Client: What is the target, and where is its site?

Consultant: It is a MarR-family DNA-binding transcriptional regulator from Paraburkholderia. The site is mostly helical, taking in stretches around Phe28, Lys73 and Asp95 to Arg113.

Client: The target sequence is: MFDHCLYFNSAALARLVEREWTAVYAPFGLTPAQGFVLRVVLAKPGCLASDVAQTLGIARPTATRLVDGLCDKGLLERRQGDADGREWGLFPTADGAALDGPINGASADIARRLRAQVGPDLFESTVTGMRKIRKGLA

The starting antibody Fv, numbered sequentially along each chain, is: VH: EVQLQQSGVELVRAGSSVKMSCKASGYDFTDYDMNWVKQRPGQGLEWIGYNNPKKGLIAYNEKFKGKTTLTVDKSSSTAYMQLRSLTSEDSAVYFCARAFLRTGSGLFGYWGQGTTLTVSS VL: DIQMTQIPSSLSASLGDRVSISCRASQDVYFFLNWYQQKPDGTIKLLIYFLSFLASGVPSRFSGSGSGTDYSLTISNLEQEDIATYFCQQSLNDPSTFGGGTKLEIK

Folding the sequences together gives this model.
């Protein structure tokens, strides 16, 4: 009924993909949103909550709330950086660093399984197209 | 350094109760779940349950409900396990084990030395 | 409950050998498969977590692998200090469950 509607298809696909990542991240005690915030900070120790928001395409209050949750879980910590003190730098704790391999591996594994299920060409072209649309709409 | 120091060997009569302790040091006691694990010869390891000291949440393996009571004393950073109505099946080594992550208790990062319980008739 | 089956229950090998211990789960446990080492004095340590990651201080001669329902712990270049009983454990679902253990001895 809505086969050519960008909004309908992207929302429907997001719900399907969300189920997959939710199942894979739950045994770590993480939601997918928390997992991706942690992965951003693991890749860029010292980044700001605003950098997380920009990287993930989410609102800054949402990024701050997710960061707060990860700090409460003992996976991230805030430190005063070298900057003019405008924002706190985000760093993984020892517990957070111990998850770097596992959570990146789990995401790669589920992505590989989905790629095999739908076919490599369709998967790659879809992800590429979605990235281009995201940048055009930003 | 995370350390879990368990109470000493227990020799008790069938039908009685026993309470053993696990004193934690080297970390904030309230930040991690404290788990308990049973080891009988030839039976391997069995998870008994955990206590979350911060939230006061307690979970038991269904097999051990009614047999065990898990408590903590936050002021002394000590976890306790009480076993009641003891039988020879309760003779085992009992371990306390701290969760590896604050987010869950299923992975046991640090272990006490074990408390041996022998139940005599 | 997820049942964990370890094979063999005991194993005898020579110094320098490469040994493998099998662990089978009653269902797919993905990355949530861990290994513990129990020394002869009874003390237990986490050895490998989330399938293949070595705990702090664990020598690189230890490795974990597997997928689906079949997992293994491999010790290359066996040393005297490796005399122990090894347990696999799934951390996917409560209750967390362990294999029956594999006792490793040196000939």
């Amino acid at each position: 009924m809505f086969d050519h509607c960008l909004y309908f298809n992207s929302a429907a696909l997001a719900r399907l993909v969300e189920r997959e990542w939710t199942a894979v991240y739950a045994p770590f005690g993480l939601t997918p949103a928390q997992g991706f915030v942690l992965r951003v900070v693991l890749a860029k120790p010292g980044c700001l909550a605003s950098d997380v928001a920009q990287t993930l395409g989410i609102a800054r209050p949402t990024a701050t709330r997710l960061v707060d949750g990860l700090c409460d879980k003992g996976l991230l910590e805030r430190r005063q950086g070298d900057a003019d003190g405008r924002e706190w730098g985000l760093f993984p704790t020892a517990d957070g660093a111990a998850l770097d391999g596992p959570i990146n591996g789990a995401s790669a594994d589920i992505a590989r399984r989905l790629r095999a299920q739908v076919g490599p060409d369709l998967f790659e072209s879809t992800v590429t197209g979605m990235r281009k649309i995201r940048k055009g709409l930003a | 350094e995370v350390q879990l120091q368990q109470s000493g060997v227990e020799l008790v009569r069938a039908g009685s109760s026993v309470k053993m302790s696990c004193k934690a040091s080297g970390y904030d006691f309230t930040d991690y779940d404290m788990n308990w694990v049973k080891q009988r010869p030839g039976q391997g390891l069995e998870w008994i349950g955990y206590n979350n000291p911060k939230k006061g949440l307690i979970a038991y393996n269904e097999k051990f409900k009614g047999k065990t009571t898990l408590t903590v004393d936050k002021s002394s950073s000590t976890a306790y396990m009480q076993l009641r109505s003891l039988t020879s099946e309760d003779s085992a080594v009992y371990f306390c084990a701290r969760a590896f992550l604050r987010t869950g208790s299923g992975l046991f990062g640090y272990w006490g030395q074990g408390t041996t319980l022998t139940v005599s008739s | 409950d997820i049942q964990m089956t370890q094979i063999p229950s005991s194993l005898s090998a020579s110094l320098g050998d490469r040994v493998s211990i099998s662990c089978r789960a009653s269902q797919d446990v993905y990355f949530f498969l861990n290994w513990y080492q129990q020394k002869p004095d009874g003390t237990i340590k986490l050895l490998i977590y989330f399938l293949s990651f070595l705990a702090s201080g664990v020598p690189s001669r230890f490795s974990g692998s597997g997928s689906g329902t079949d997992y293994s712990l491999t010790i290359s270049n066996l040393e005297q200090e490796d005399i122990a009983t090894y347990f696999c454990q799934q951390s996917l679902n409560d209750p967390s469950t362990f294999g029956g253990g594999t006792k490793l001895e040196i000939k």

Consultant: Every structure here, and every gain, loss or tie, is a computational estimate rather than a measurement.

Client: In the first round, does light-chain F53D make this a weaker binder?

Consultant: Yes, it is predicted to be much weaker. Phe53 lies against the target's Gly101 and Pro102, and the variant cannot be placed reliably. A charged carboxylate probably suits that nonpolar surface poorly.

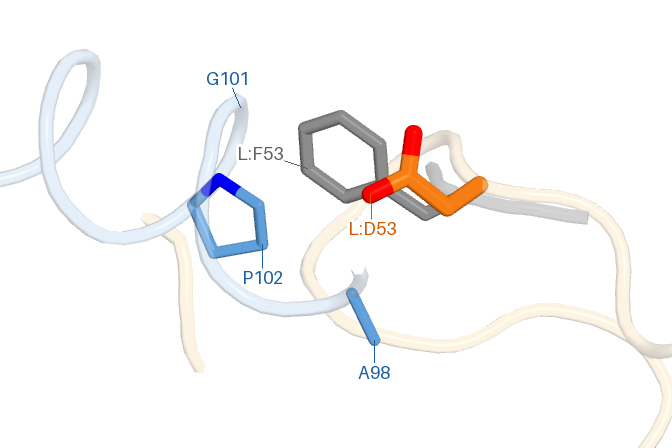
Light-chain F53D near target Gly101 and Pro102, with the old side chain gray, the new one orange and target residues blue. In every panel, a dashed line is a polar contact in that particular model; only those that persist from model to model count as bonds in the text.

Client: Is binding impaired by heavy-chain R102S?

Consultant: Yes, the prediction is worse. Arg102, in CDR-H3, rests on the target's Lys73 and Gly74. Serine may be too short to reach them, though its placement is uncertain.

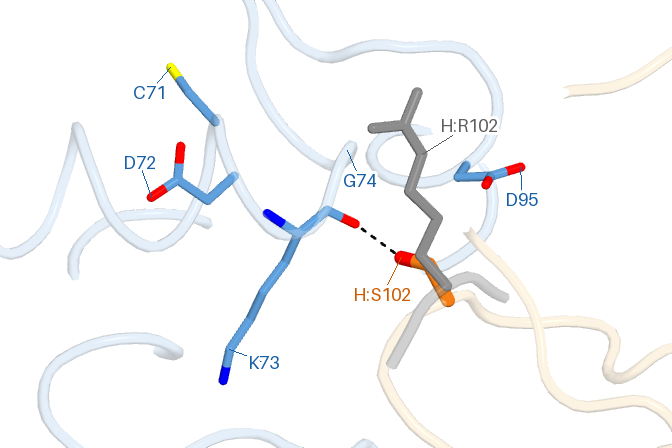
Heavy-chain R102S near target Lys73, Gly74 and Asp95.

Client: Does the heavy-chain Y32L variant bind more tightly than the parent sequence?

Consultant: No, far less tightly in the prediction. Tyr32, in CDR-H1, hydrogen-bonds to the target's Asp95. Leucine lacks both hydroxyl and ring, and without a dependable model either loss could matter.

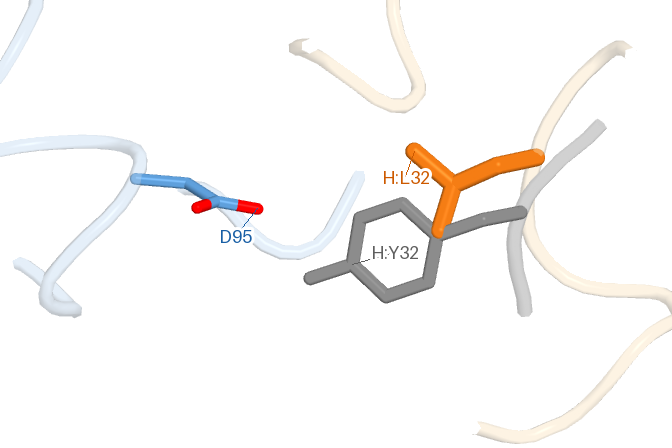
Heavy-chain Y32L near target Asp95.

Client: Is light-chain Y49D better, worse or the same?

Consultant: Much worse, as computed. Framework Tyr49 only grazes the target's Ala98 and Pro102, which hardly explains the drop. The variant's position is unclear, but charge beside this nonpolar patch may be costly.

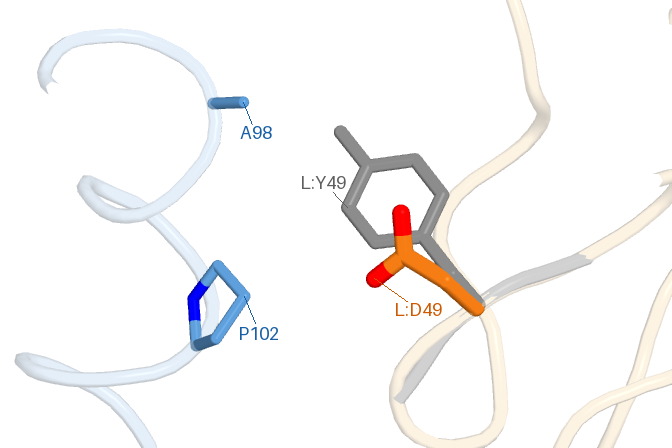
Light-chain Y49D, laid onto the earlier design's pose, near target Ala98 and Pro102.

Client: Does light-chain F50M weaken binding?

Consultant: No, predicted binding is about unchanged. Methionine covers the target's Phe28, Leu99 and Pro102 as Phe50 does, suggesting that hydrophobic bulk suffices. Light-chain Tyr49 gains a hydrogen bond to the backbone of target Ala98, but the parent sequence keeps Phe50.

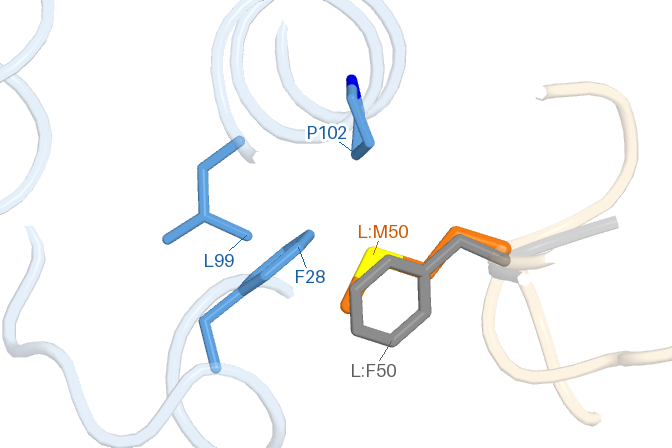
Light-chain F50M near target Phe28, Leu99 and Pro102.

Client: Is binding impaired by heavy-chain F100L?

Consultant: Yes, computationally it is. Phe100, in CDR-H3, leans on the target's Ala98. Leucine gives no trustworthy arrangement, and may fill that space less well than a flat ring.

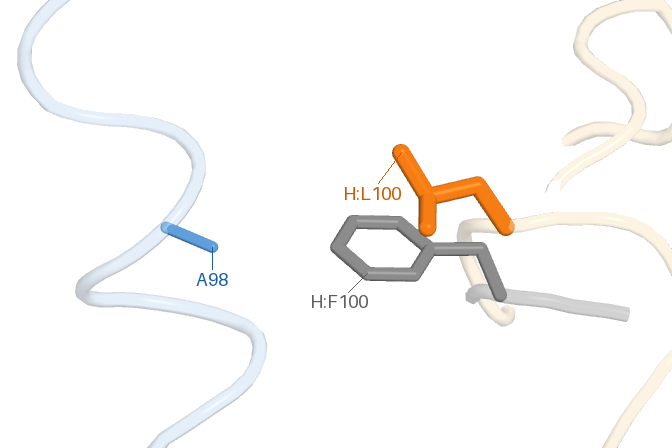
Heavy-chain F100L near target Ala98.

Client: Does heavy-chain R102D bind more tightly than the parent sequence?

Consultant: No, it is expected to bind far less tightly, with no settled orientation. Aspartate lacks arginine's reach toward the target's Lys73 and Gly74, and its charge may be repelled by the target's nearby Asp95.

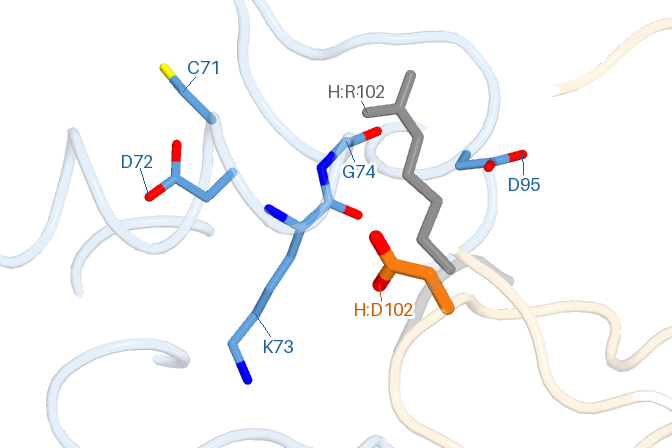
Heavy-chain R102D near target Lys73, Gly74 and Asp95.

Client: Is heavy-chain F100Y better, worse or the same?

Consultant: Predicted to be worse, and its contacts are uncertain. Tyrosine keeps the ring that meets the target's Ala98, so aromaticity alone seems insufficient. Together with leucine, it suggests a space fitted to phenylalanine.

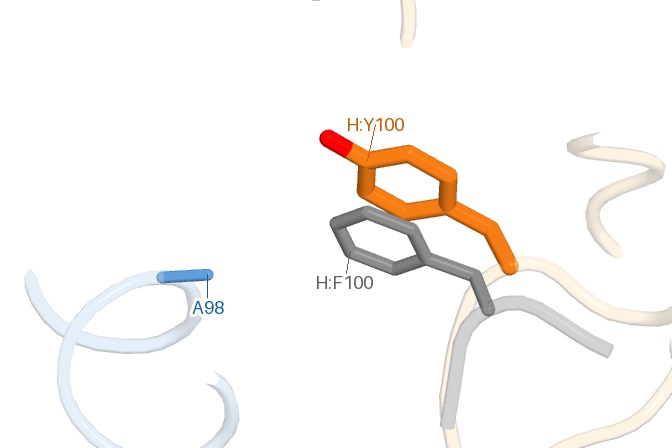
Heavy-chain F100Y near target Ala98.

Client: Does light-chain F53V make a weaker binder?

Consultant: Yes, weaker by prediction, though less drastically than aspartate. No convincing complex emerges. Valine is nonpolar but probably too small to cover the target's Gly101 and Pro102 as a ring does.

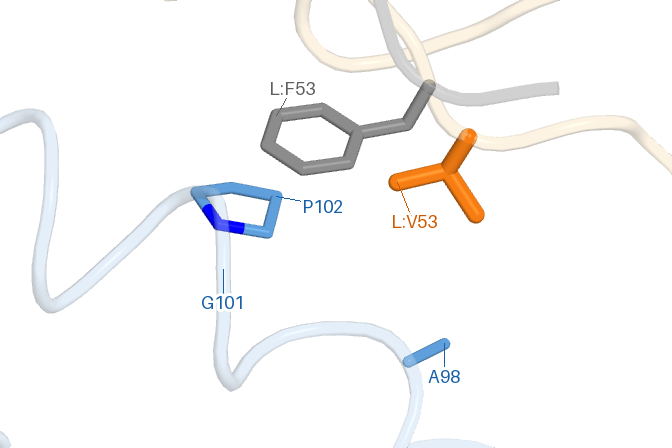
Light-chain F53V near target Gly101 and Pro102.

Client: Is binding impaired by light-chain F31I?

Consultant: Not at all; predicted binding is greatly enhanced. Phe31, in CDR-L1, touches the target's Gly105, Ala106 and Asp109, whereas isoleucine sits on Pro102 and Ala106. Light-chain Tyr30 and Phe32 now also reach target Val24, so the smaller side chain may let the loop settle closer. This becomes the parent sequence.

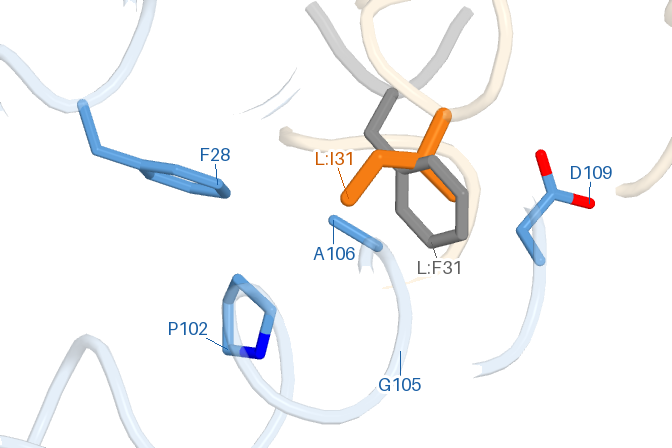
Light-chain F31I near target Pro102, Gly105, Ala106 and Asp109.

Client: Does heavy-chain R102E bind more tightly than that?

Consultant: No, less tightly, as modelled. In this parent sequence, Arg102 touches the target's Gly74 and forms a salt bridge with Asp95. Glutamate reaches target Lys73 but puts a negative charge near Asp95. Together, the substitutions here suggest a preference for a long, positive side chain.

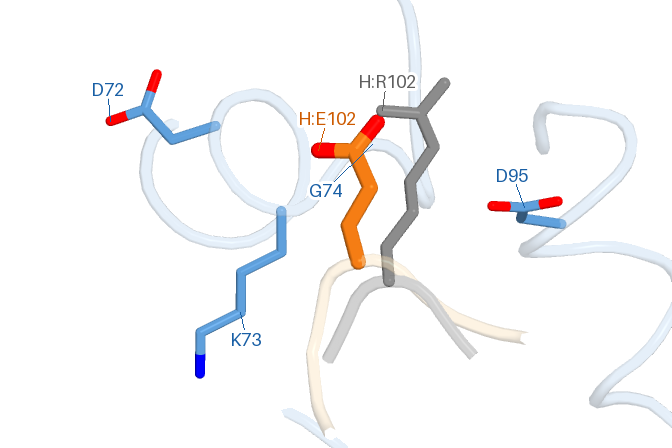
Heavy-chain R102E near target Lys73, Gly74 and Asp95.

Client: Is light-chain D28W better, worse or the same?

Consultant: Better, by prediction, and it is carried forward. Asp28 forms a salt bridge with the target's Arg113, while tryptophan lies against that arginine, a pairing that often suits aromatic rings. Light-chain Tyr30 gains a hydrogen bond to Arg113 and contact with target Asp109, and light-chain Ile31 reaches target Phe28.

These gains apparently outweigh losing the salt bridge, heavy-chain Thr103's contact with target Gly29, and heavy-chain Tyr32's hydrogen bond to target Asp95. That last bond therefore seems dispensable here.

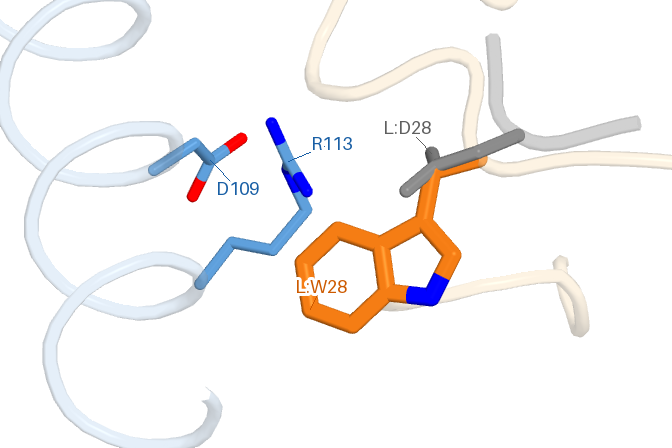
Light-chain D28W near target Asp109 and Arg113.

Client: Does heavy-chain T103S weaken binding?

Consultant: Yes, the estimate is weaker. Serine keeps threonine's hydrogen bond to the backbone of target Phe28 and its contact with Lys73, even adding Gly29. However, heavy-chain Arg102 loses its salt bridge to target Asp95. Threonine's methyl group may help hold the loop in shape.

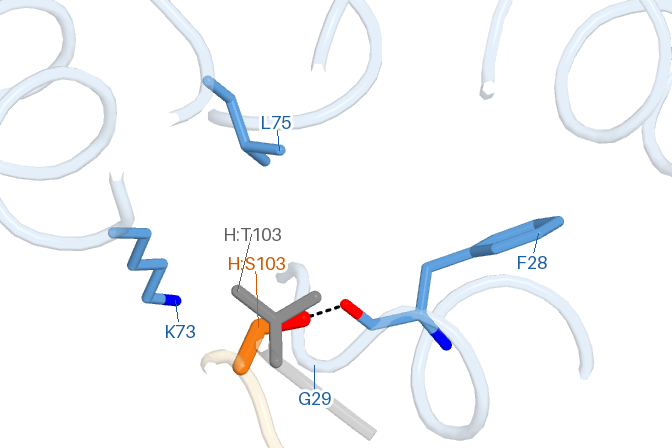
Heavy-chain T103S near target Phe28, Gly29 and Lys73.

Client: Is binding impaired by light-chain F53Y?

Consultant: No, it is predicted to improve, and this mutation joins the parent sequence. Tyrosine covers the target's Gly101 and Pro102 just as phenylalanine does, while light-chain Ile31 loses touch with target Phe28. These contacts don't explain the gain, but the aspartate and valine results also point to a need for a ring.

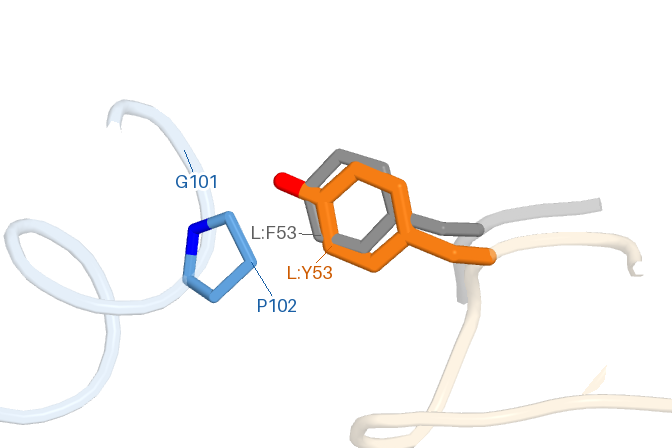
Light-chain F53Y near target Gly101 and Pro102.

Client: Does heavy-chain G104F bind more tightly than the parent sequence?

Consultant: No, far less tightly in the computation. Gly104 just brushes the target's Pro27 and Phe28. Phenylalanine rests on Pro27, and light-chain Ile31 regains target Phe28. But heavy-chain Leu101 and Thr103 lose target Phe28 and Leu75 respectively, and light-chain Phe32 loses target Ala106. The added bulk probably displaces its neighbours.

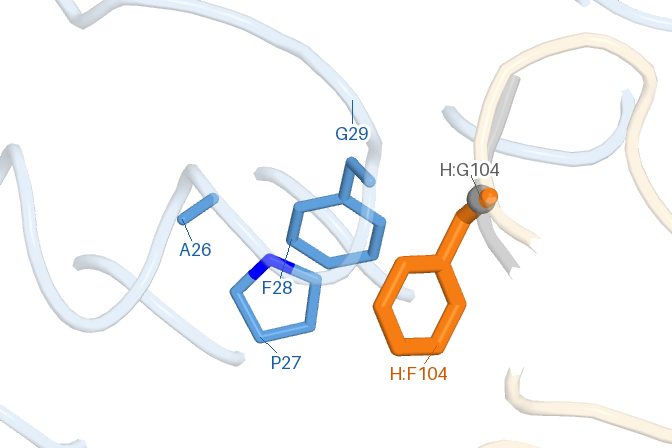
Heavy-chain G104F near target Pro27 and Phe28.

Client: Is heavy-chain L101G better, worse or the same?

Consultant: Worse, the prediction says. Leu101 nestles against the target's Phe28 and Leu99, whereas glycine makes no lasting contact. Heavy-chain Thr103 also loses target Leu75. Light-chain Ile31 regains target Phe28, apparently too little to replace leucine's hydrophobic packing.

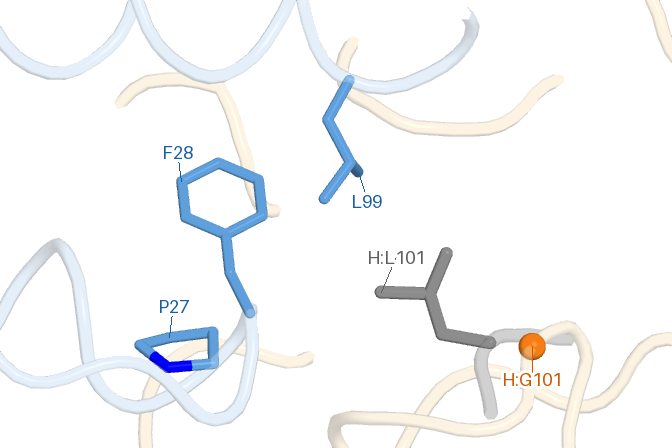
Heavy-chain L101G near target Phe28 and Leu99.

Client: Which design comes out best?

Consultant: The one with light-chain F31I, D28W and F53Y. Its interface is confidently modelled, and its predicted binding is far better than the starting design's.

Its sequence is: VH: EVQLQQSGVELVRAGSSVKMSCKASGYDFTDYDMNWVKQRPGQGLEWIGYNNPKKGLIAYNEKFKGKTTLTVDKSSSTAYMQLRSLTSEDSAVYFCARAFLRTGSGLFGYWGQGTTLTVSS VL: DIQMTQIPSSLSASLGDRVSISCRASQWVYIFLNWYQQKPDGTIKLLIYFLSYLASGVPSRFSGSGSGTDYSLTISNLEQEDIATYFCQQSLNDPSTFGGGTKLEIK

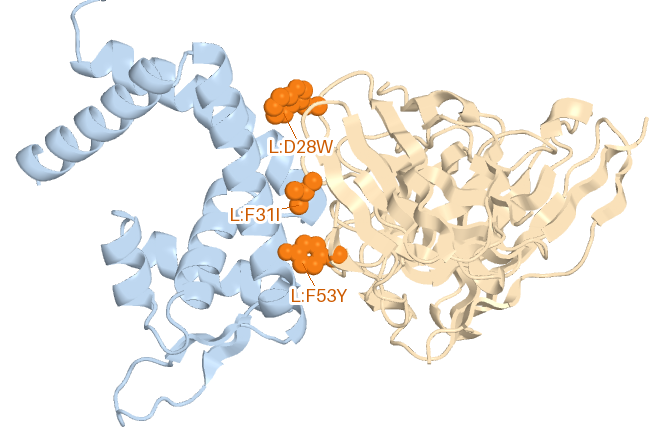
The final complex, with the target pale blue, the binder pale orange and side chains that differ from the start as orange spheres.

Client: What does this target want from a binder?

Consultant: The predictions favor broad hydrophobic coverage with a few polar anchors. On the light chain, that means Trp28 and Tyr30 against target Arg113, compact Ile31 on target Pro102 and Ala106, and Phe32 across target Val24, Pro27 and Phe28. Position 50 takes phenylalanine or methionine, and position 53 wants a ring, preferably tyrosine, over target Gly101 and Pro102.

On the heavy chain, they favor Leu101 against target Phe28 and Leu99, positive Arg102 paired with target Asp95, and Thr103 hydrogen-bonded to the target's Phe28 backbone. They disfavor replacing heavy-chain Tyr32 or Phe100, shrinking heavy-chain positions 101 to 103, adding bulk at heavy-chain Gly104, and placing negative charge at light-chain 49 or 53 or heavy-chain 102.